Today's target was immunity protein 27 of a polymorphic toxin system, from *Flavobacterium*. Immunity proteins of this kind protect bacteria from toxins used in competition between neighbors. The sequence used may be one domain of the full protein.

Target sequence: MKFNIELKSDENLLIGSWKMDGGKVVVDEVCERIEKLKDNYLKKVTVDKSGWEILYQDPKDKRYWLLFYSNSEYHGGSAPTLKMITQTEVTEKFGLLK

The binder was a minibinder of 87 residues, with its contacts on two helices and the loop between them.

Starting binder sequence: SMKELTAEEIYQKMVAAAKSLREKYDRLAREQGISPELAQSTADAQEKLAKIIRDLLLAYKENGNKDPSEEVMEEKLQQLAELEAEN

Here is the predicted structure of the unmutated complex.
Amino acid sequence: MKFNIELKSDENLLIGSWKMDGGKVVVDEVCERIEKLKDNYLKKVTVDKSGWEILYQDPKDKRYWLLFYSNSEYHGGSAPTLKMITQTEVTEKFGLLK
Amino acid sequence: SMKELTAEEIYQKMVAAAKSLREKYDRLAREQGISPELAQSTADAQEKLAKIIRDLLLAYKENGNKDPSEEVMEEKLQQLAELEAEN
């Protein structure tokens, strides 16, 4: 199948960045990879109480991944970050999943 | 019909909208309290805006680091206006 859209066992953090400034655009390849993972591979589980963080699960190795968007000007605002979190962190942030 | 906006000006409008969106949803949570419905609306709005921003930036980059067609830019402005009206 498509191995280039899966997460490696040693990956735990993907930080996307984008910016348009003075006619120059940066949209790094991590942004595109996060979008592909989110839309085509990862399974959406739930949103947190605030709505600003979204929990996904890898369907193969069952690891949990937190999706959130930057509110920092340094990342251009709204650029995505995908961070692996532990079962303990899932329980702390989301409680017991149904 | 309207004065022409550059892609960078549209991007700046989107950045301003992201800040307003966060301020608005944080205010709603304080005033109304958290709820699953508000949390889902917050997540949906954030995801829509991030997609609109990403699509504009990629269109600019794919067009040789130049403003995309007028049709594409109008489409992104309309998507932003719809998001702002919904929120």
């Amino acid at each position: 199948m498509k191995f280039n859209i899966e997460l490696k066992s040693d990956e735990n953090l993907l930080i996307g960045s984008w910016k348009m400034d003075g006619g120059k655009v940066v949209v790094d390849e991590v942004c595109e990879r996060i979008e592909k993972l989110k839309d085509n591979y990862l399974k959406k589980v739930t949103v947190d109480k605030s709505g600003w963080e979204i929990l996904y699960q890898d369907p193969k190795d069952k690891r949990y991944w937190l999706l959130f968007y930057s509110n920092s000007e340094y990342h251009g605002g709204s650029a995505p970050t995908l961070k692996m979190i532990t079962q303990t962190e899932v329980t702390e942030k989301f409680g017991l999943l149904k | 019909s309207m004065k022409e906006l550059t892609a960078e000006e549209i991007y700046q409008k989107m950045v301003a909208a992201a800040k307003s969106l966060r301020e608005k949803y944080d205010r709603l949570a304080r005033e109304q309290g958290i709820s699953p419905e508000l949390a889902q609306s917050t997540a949906d709005a954030q995801e829509k805006l991030a997609k609109i921003i990403r699509d504009l930036l990629l269109a600019y980059k794919e067009n040789g680091n130049k403003d995309p067609s007028e049709e594409v830019m109008e489409e992104k402005l309309q998507q932003l206006a719809e998001l702002e009206a919904e929120n």

Everything you will hear about structure or binding was computed; none of it was measured at the bench.

The target's site had three kinds of surface. The first was a greasy patch on its strands, built from W18, M20, V25 and V27, with C31, E32 and E35 on a neighboring helix. The second was a loop running from D48 to E53, with W52 as its large aromatic landmark. The third was a stretch around Y69, N71 and the G76–S78 region. Acidic and basic residues were scattered among them, including D21, K38, K44 and K49.

In the starting model, the binder's helix 1 placed E8 and Y11 near the target's K19–G23 stretch, and R22, Y25 and D26 at W52. Helix 2 ran from T42 and A43, beside the W52 loop, down to L57, L58 and Y60 on the greasy patch. This design was our first reference, and each variant was compared with the best design so far.

## Trial 1: A50T

A50 sat midway along the binder's helix 2, its small methyl group against the target's Y69. The mutation added a little bulk and a hydroxyl.

Carrying A50T, the complex with the target was predicted to be about as stable as the reference, which stayed in place. T50 kept Y69, reached W18 and formed a side-chain hydrogen bond to the backbone of S78. Perhaps those gains were offset by the cost of burying a polar hydroxyl.

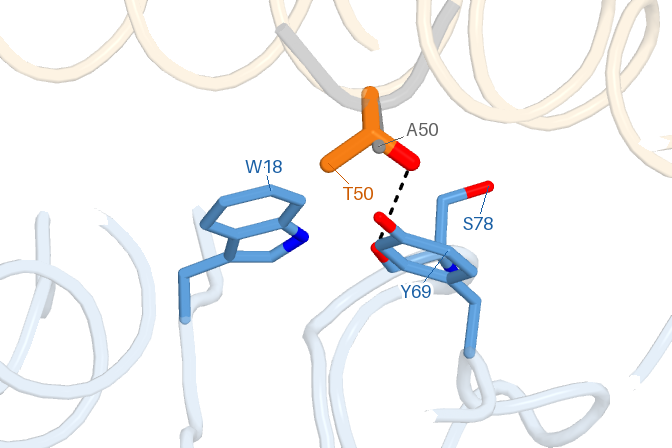
A50T in close-up, with the old side chain in gray, the new one in orange and the target's W18, Y69 and S78 in blue. In every panel, a dashed line is a polar contact in that particular model; some don't hold up in repeat predictions, and the text doesn't count them.

## Trial 2: S35L and E47R

Two mutations came together here. S35, in the binder's loop, had only grazed the target's K49. E47, on helix 2, made slight contact with Y69. One change brought in a greasy side chain; the other reversed a charge.

The S35L and E47R pair was predicted to compromise affinity for the target severely, so neither mutation was kept. L35 found no lasting contact, R47 still only grazed Y69, and Y11 lost its hydrogen bond to the backbone of G76. The positive charge of R47 may have sat poorly near the target's lysines, but the pair can't tell us which mutation did the damage.

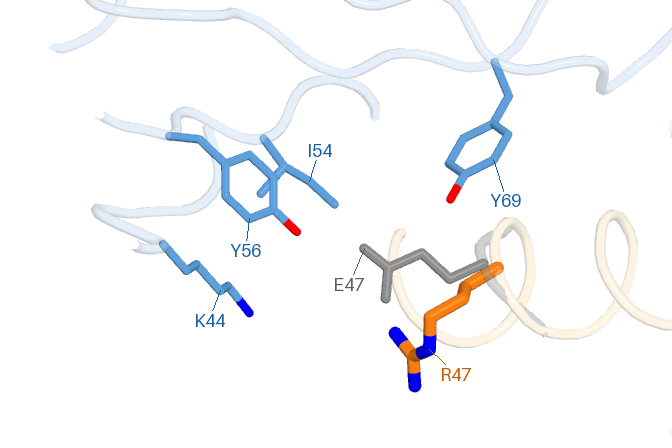
E47R in close-up, with the target's K44, I54, Y56 and Y69.

## Trial 3: L56F

L56 was on the binder's helix 2, without a steady target contact. Phenylalanine offered a larger, aromatic side chain at the same place.

For the L56F variant, the interface with the target was predicted to bind about as well as before, and the reference stood. F56 made only light contact with M20. That probably explains the small effect: the position was at the margin of the interface, whichever side chain it carried.

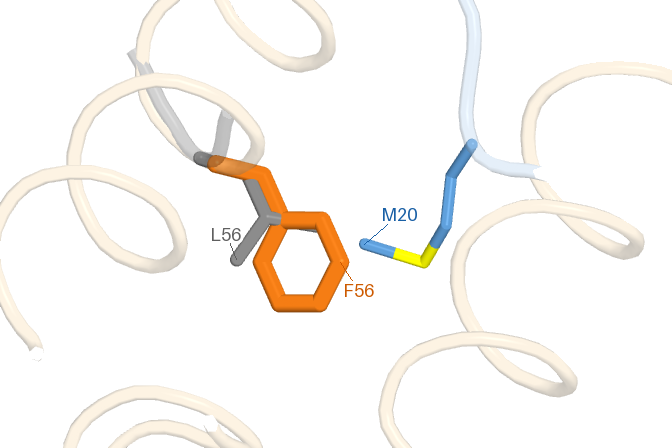
L56F in close-up, beside the target's M20.

## Trial 4: E8M and A39T

This variant changed both helices. On helix 1, E8 packed against the target's M20 and D21 and made side-chain hydrogen bonds to the backbone of G22 and G23, although its negative charge lay close to that of D21. On helix 2, A39 lightly touched the stretch from V47 to G51.

Carrying E8M and A39T, the complex was predicted to be less stable than the reference, which was retained. M8 kept M20 but lost the hydrogen bonds. T39 packed on V47 and K49 and bonded through its side chain to the backbone of K49, while R54 formed a salt bridge with E35. Methionine cannot replace glutamate's hydrogen bonds, which may have contributed, but the two mutations were not separated here.

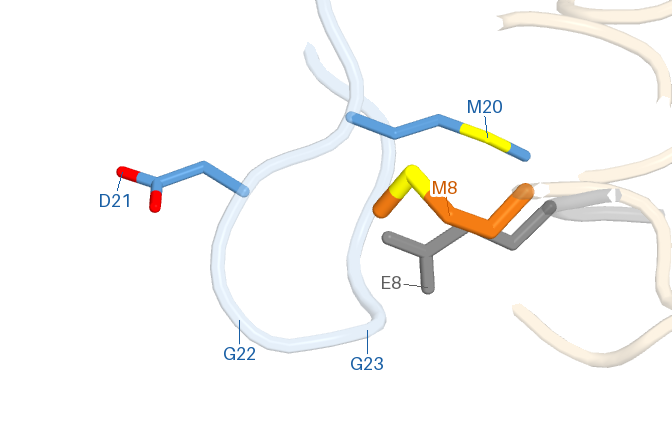
E8M in close-up, with the target's M20, D21, G22 and G23.

## Trial 5: L58M

L58, on the binder's helix 2, packed against the target's V27. Methionine kept the position greasy but made it more flexible.

The L58M mutation was predicted to spare affinity for the target, with no clear gain, and the reference did not change. M58 still packed on V27, while L57 let go of V25 and Y60 no longer packed on G23. The likely reason for the near tie is that one hydrophobic side chain had replaced another.

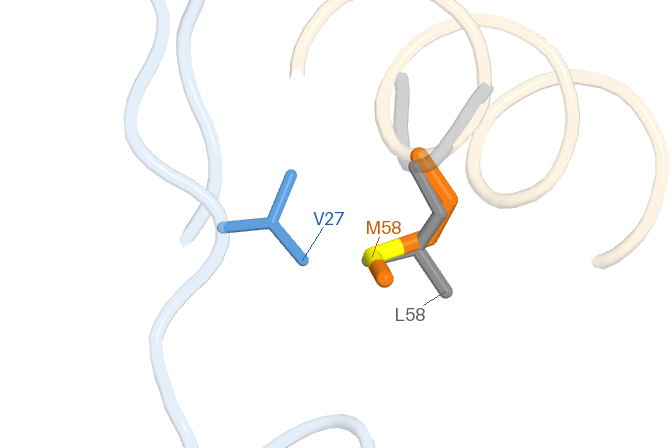
L58M in close-up, against the target's V27.

## Trial 6: R22M and I34V

R22, on the binder's helix 1, lay against the target's W52 and N71. I34, in the loop between the helices, packed on K49. The variant replaced the arginine with an uncharged methionine and trimmed the isoleucine to valine.

For the R22M and I34V variant, the interface was predicted to bind far worse, and the reference held. The model gave no reliable placement of this binder on the target, so new contacts could not be read. Losing the long, charged arginine beside W52 and N71 may have hurt, but I34V changed at the same time.

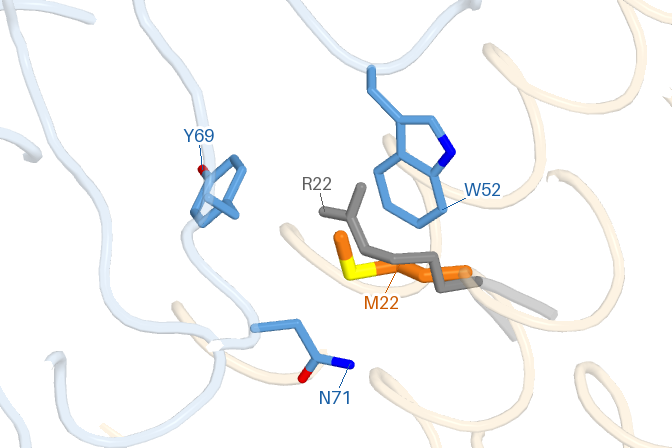
R22M in close-up, with the target's W52, Y69 and N71.

## Trial 7: R54L

R54 sat on the binder's helix 2, packed against the target's W18 and E35. The mutation exchanged a long, positive side chain for a shorter, greasy one.

Carrying R54L, the complex was predicted to be more stable than the reference. This variant became the new reference, so L54 was present in everything that followed. L54 held W18 and E35 and added C31. Nearby, L58 gained E32 and K61 gained V27, though Y60 gave up its packing on G23. Leucine probably suited the greasy surface of W18 and C31 better than a charged side chain did.

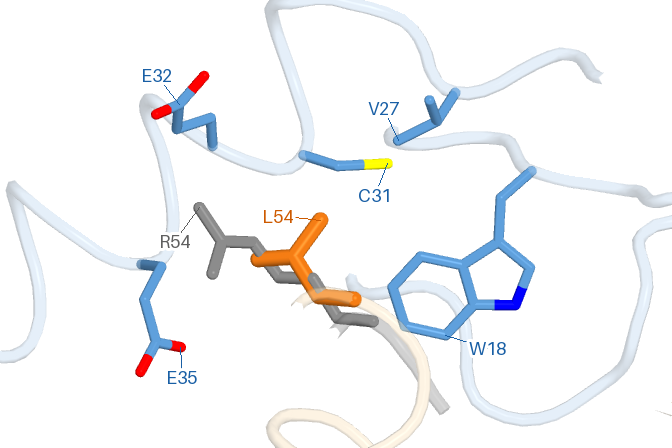
R54L in close-up, with the target's W18, V27, C31, E32 and E35.

## Trial 8: V15M and E47M

On the binder's helix 1, V15 only brushed the target's G76. On helix 2, E47 now packed on K38 and formed salt bridges with K38 and K44, with the like charge of D39 close by. Both positions received methionine, which in E47's case meant giving up the charge.

Together, V15M and E47M were predicted to boost affinity for the target. Both were carried forward alongside R54L, making this variant the new reference. M15 packed on G77, M47 packed on Y69, and Q46 gained a side-chain hydrogen bond to the backbone of W52. Greasy contact with Y69 may have been worth more than the lost salt bridges, but the share owed to each mutation remained unknown.

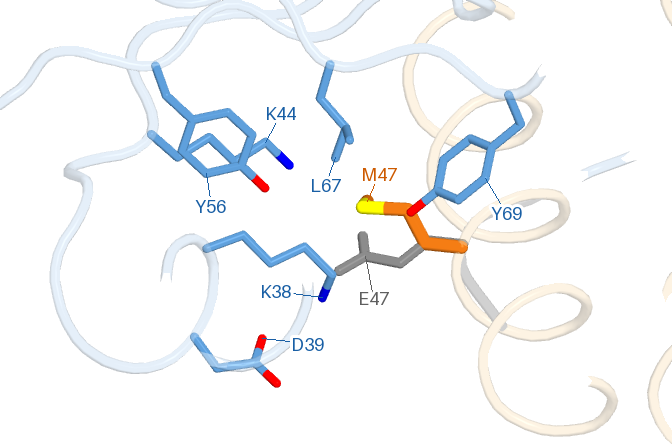
E47M in close-up, with the target's K38, D39, K44, Y56, L67 and Y69.

## Trial 9: K61W

K61, near the end of the binder's contacts on helix 2, packed along the target's V27. Tryptophan brought a large aromatic ring in place of a flexible, charged chain.

For the K61W variant, the interface was predicted to bind worse, and the reference kept its lysine. W61 still packed on V27, and L57 even gained V25. The contacts therefore don't explain the loss; they show only that the larger ring reached no additional target residue.

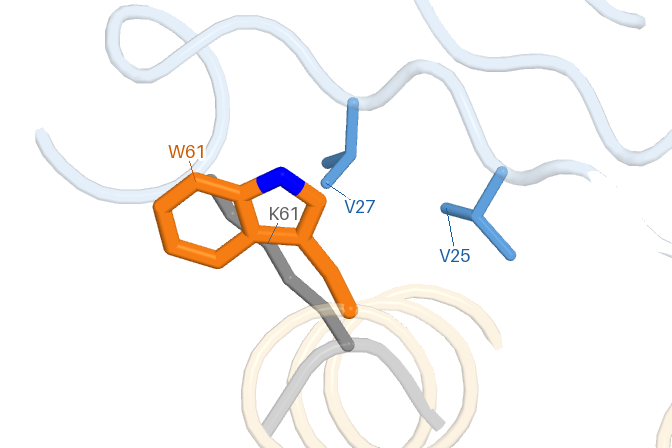
K61W in close-up, with the target's V25 and V27.

## Trial 10: A18V

A18, on the binder's helix 1, lightly touched the target's S78. Valine was a modest increase in greasy bulk.

Carrying A18V, the complex was predicted to be roughly as stable as the reference, which remained unchanged. V18 packed more firmly on S78, and R22 gained a hydrogen bond to N71. The added surface was small, and S78 is polar, which may be why the extra contact earned so little.

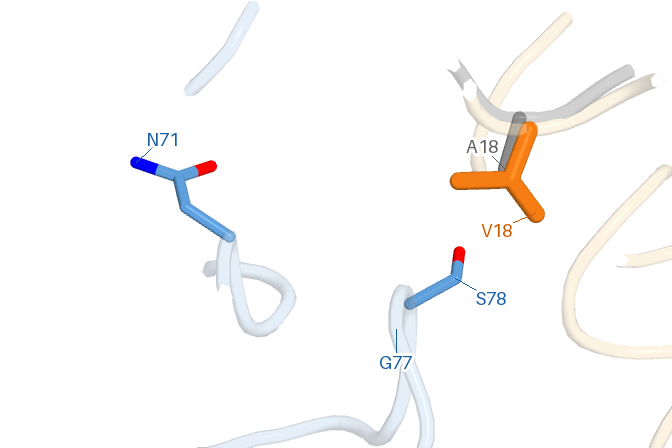
A18V in close-up, with the target's N71, G77 and S78.

## Trial 11: A18R and R22N

The same stretch of the binder's helix 1 changed again. A18 still only grazed S78, and R22 packed on W52. This variant put a long, positive side chain at 18 and a short, polar one at 22.

The A18R and R22N pair was predicted to compromise affinity for the target badly, and it was not adopted. No trustworthy pose emerged, so there were no new contacts to interpret. Asparagine is too short to cover W52 as arginine did, which may have mattered, but the bulk and charge of R18 could equally have been responsible.

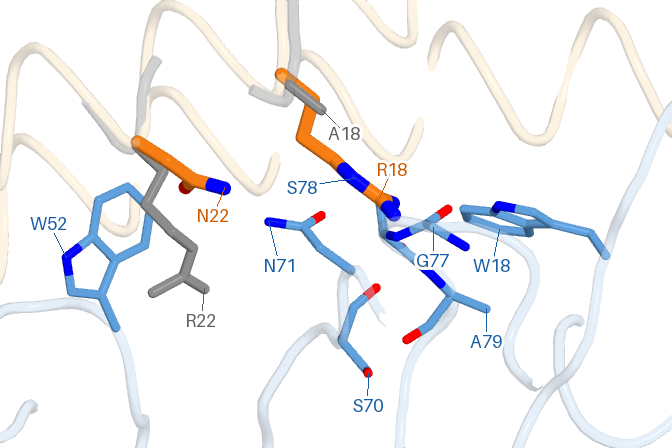
A18R and R22N, with the variant laid onto the reference's pose near the target's W18, W52, S70, N71, G77, S78 and A79.

## Trial 12: Q40E and L57I

Both mutations were on the binder's helix 2. Q40 lightly touched the target's K44 and V47, while L57 packed into the patch formed by W18, M20 and V27. One mutation introduced a negative charge; the other only changed the shape of a greasy side chain.

For the Q40E and L57I variant, the interface was predicted to bind about equally well, so the reference stayed. E40 formed a salt bridge with K44, while I57 kept W18 and V27 but lost M20. A gain at one position may have balanced a loss at the other, though the pair cannot prove it.

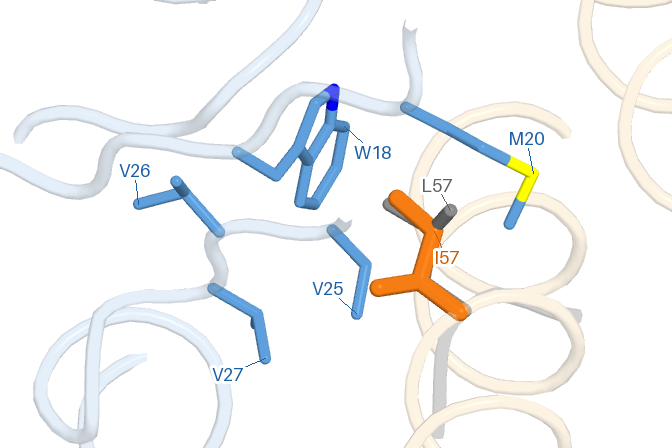
L57I in close-up, with the target's W18, M20, V25, V26 and V27.

## Trial 13: Y25F

Y25, on the binder's helix 1, packed against the target's W52. Phenylalanine removed the hydroxyl and kept the ring.

Carrying Y25F, the complex was predicted to be about as stable as the reference, which again stood. F25 stayed on W52, and A7 gained packing on M20. The aromatic ring probably did most of the work here, since the hydroxyl had no recorded bond to the target.

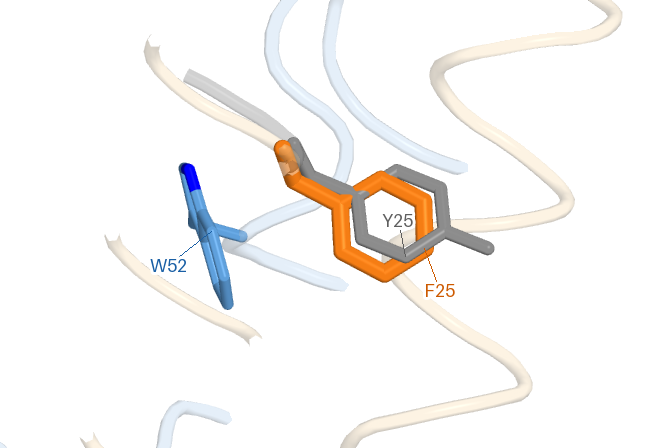
Y25F in close-up, against the target's W52.

## Trial 14: Y25L and A43N

Y25 was changed again, this time to a side chain without a ring. Its partner, A43 on the binder's helix 2, packed on the target's V47 and I54 and shared a backbone-to-backbone hydrogen bond with G51. Asparagine made that position larger and polar.

The Y25L and A43N pair was predicted to compromise affinity for the target heavily, and the reference was kept. The binder could not be placed with confidence, so the new contacts were unknown. Putting a polar side chain against V47 and I54 was one plausible cause, and losing the ring at W52 was another.

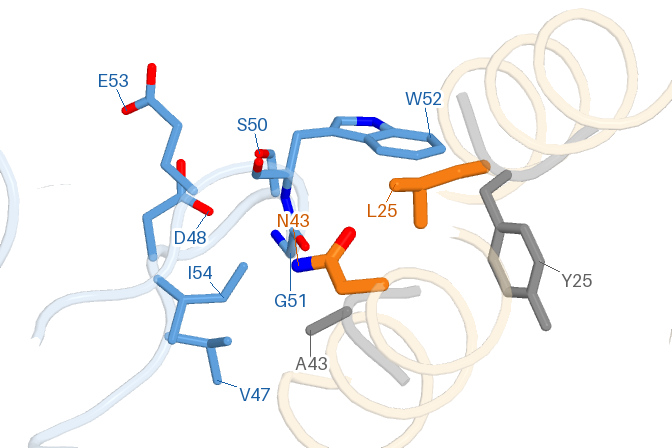
Y25L and A43N, with the variant laid onto the reference's pose near the target's V47, D48, S50, G51, W52, E53 and I54.

## Trial 15: A39T

This time A39T was made alone, on the current reference. A39 still lay on the binder's helix 2, lightly touching the target's D48, K49, S50 and G51.

For the A39T variant, the interface was predicted to bind worse, so alanine remained. Yet T39 packed on V47, K49 and G51, and its side chain made a hydrogen bond to the backbone of K49. The contact list had improved while the prediction had not. Threonine's extra bulk may have fitted poorly beside the loop, but the contacts don't settle it.

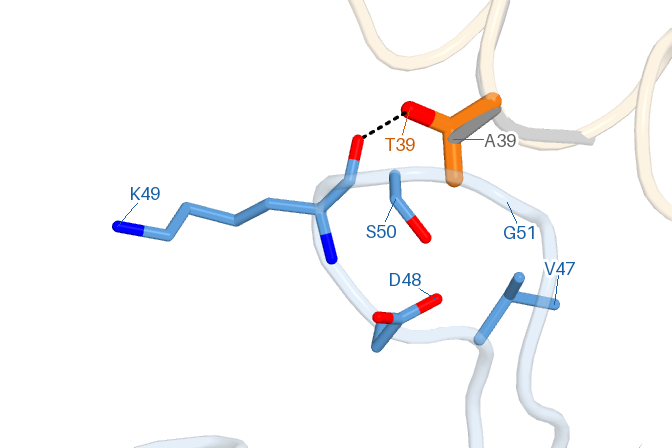
A39T in close-up, with the target's V47, D48, K49, S50 and G51.

## Trial 16: A43F

A43 was now tested on its own. In the reference, it packed on the target's V47 and I54 and kept its backbone bond with G51. Phenylalanine was greasy too, but far larger.

Carrying A43F, the complex was predicted to be much less stable than the reference, and the mutation was dropped. F43 packed on K44, V47 and I54, but the backbone bond with G51 was gone. The ring was probably too large to let the helix sit as close to the loop.

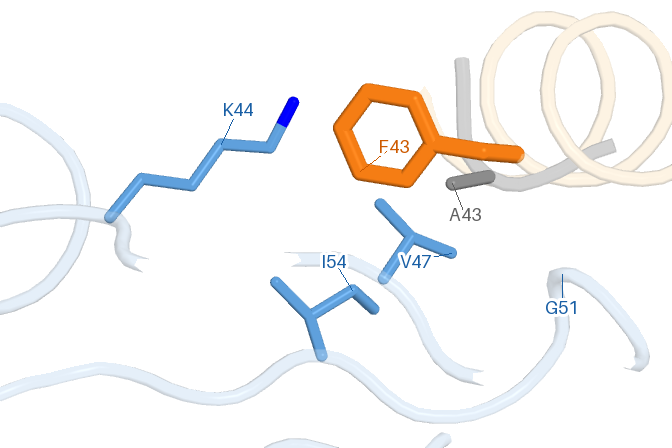
A43F in close-up, with the target's K44, V47, G51 and I54.

## Trial 17: Y11Q

Y11, on the binder's helix 1, packed on the target's K19 and M20. Glutamine replaced its aromatic ring with a smaller, polar side chain.

The Y11Q mutation was predicted to compromise affinity for the target strongly, and the reference survived. Q11 packed on W18 and M20 and formed a side-chain hydrogen bond to the backbone of M20. Several neighbors gained contacts as well, but E8 lost its packing on D21 and its hydrogen bond to the backbone of G22. Without the broad ring, this end of the helix may have settled less favorably.

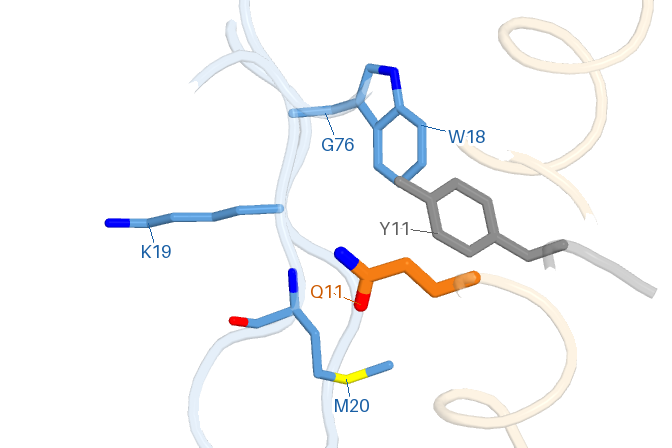
Y11Q in close-up, with the target's W18, K19, M20 and G76.

## The final design

The best design was therefore the starting binder carrying V15M, E47M and R54L. It was predicted to bind far better than the start, with a confidently modeled interface.

Final binder sequence: SMKELTAEEIYQKMMAAAKSLREKYDRLAREQGISPELAQSTADAQMKLAKIILDLLLAYKENGNKDPSEEVMEEKLQQLAELEAEN

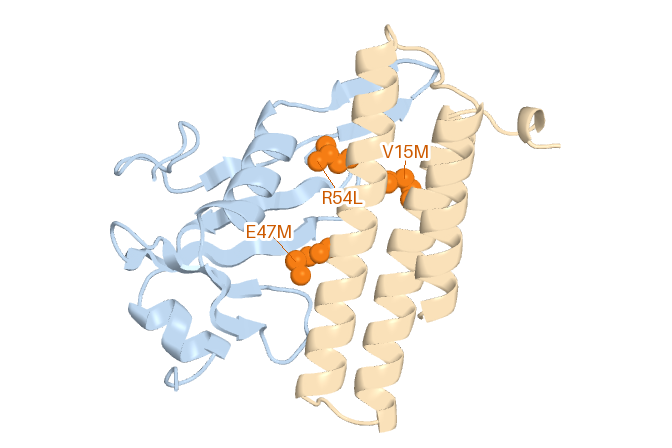
The whole final complex, with the target in pale blue, the binder in pale orange and the side chains that differ from the start shown as orange spheres.

## What this target wanted

The predictions favored a greasy helix 2 over the target's W18, M20, V27 and C31. Binder positions 54, 57 and 58 carried that patch. Leucine at 54 was the clearest single improvement, while methionine at 58 was tolerated, as was isoleucine at 57 alongside Q40E. Methionine at 47, facing Y69, was also favored, though it arrived with V15M. Arginine at 47 belonged to a failed pair, so caution there is reasonable but unproven.

Beside the target's W52 loop, the predictions favored small residues: alanine at 39 and, above all, at 43, where phenylalanine was costly. At W52 itself, position 25 accepted either tyrosine or phenylalanine, which points to an aromatic ring. Arginine at 22 looked worth keeping, since both variants that lost it fared far worse, but each carried a second mutation.

At the other end of helix 1, the predictions favored tyrosine at 11. Glutamate at 8 held hydrogen bonds to the backbone of G22 and G23, but its value was never isolated. Lysine at 61 was preferred to tryptophan.

The broader lesson was to match greasy side chains to the greasy patch, keep the helix small where it met the loop, and be wary of counting contacts. A39T and Y11Q both gained some, and both were still predicted to bind worse.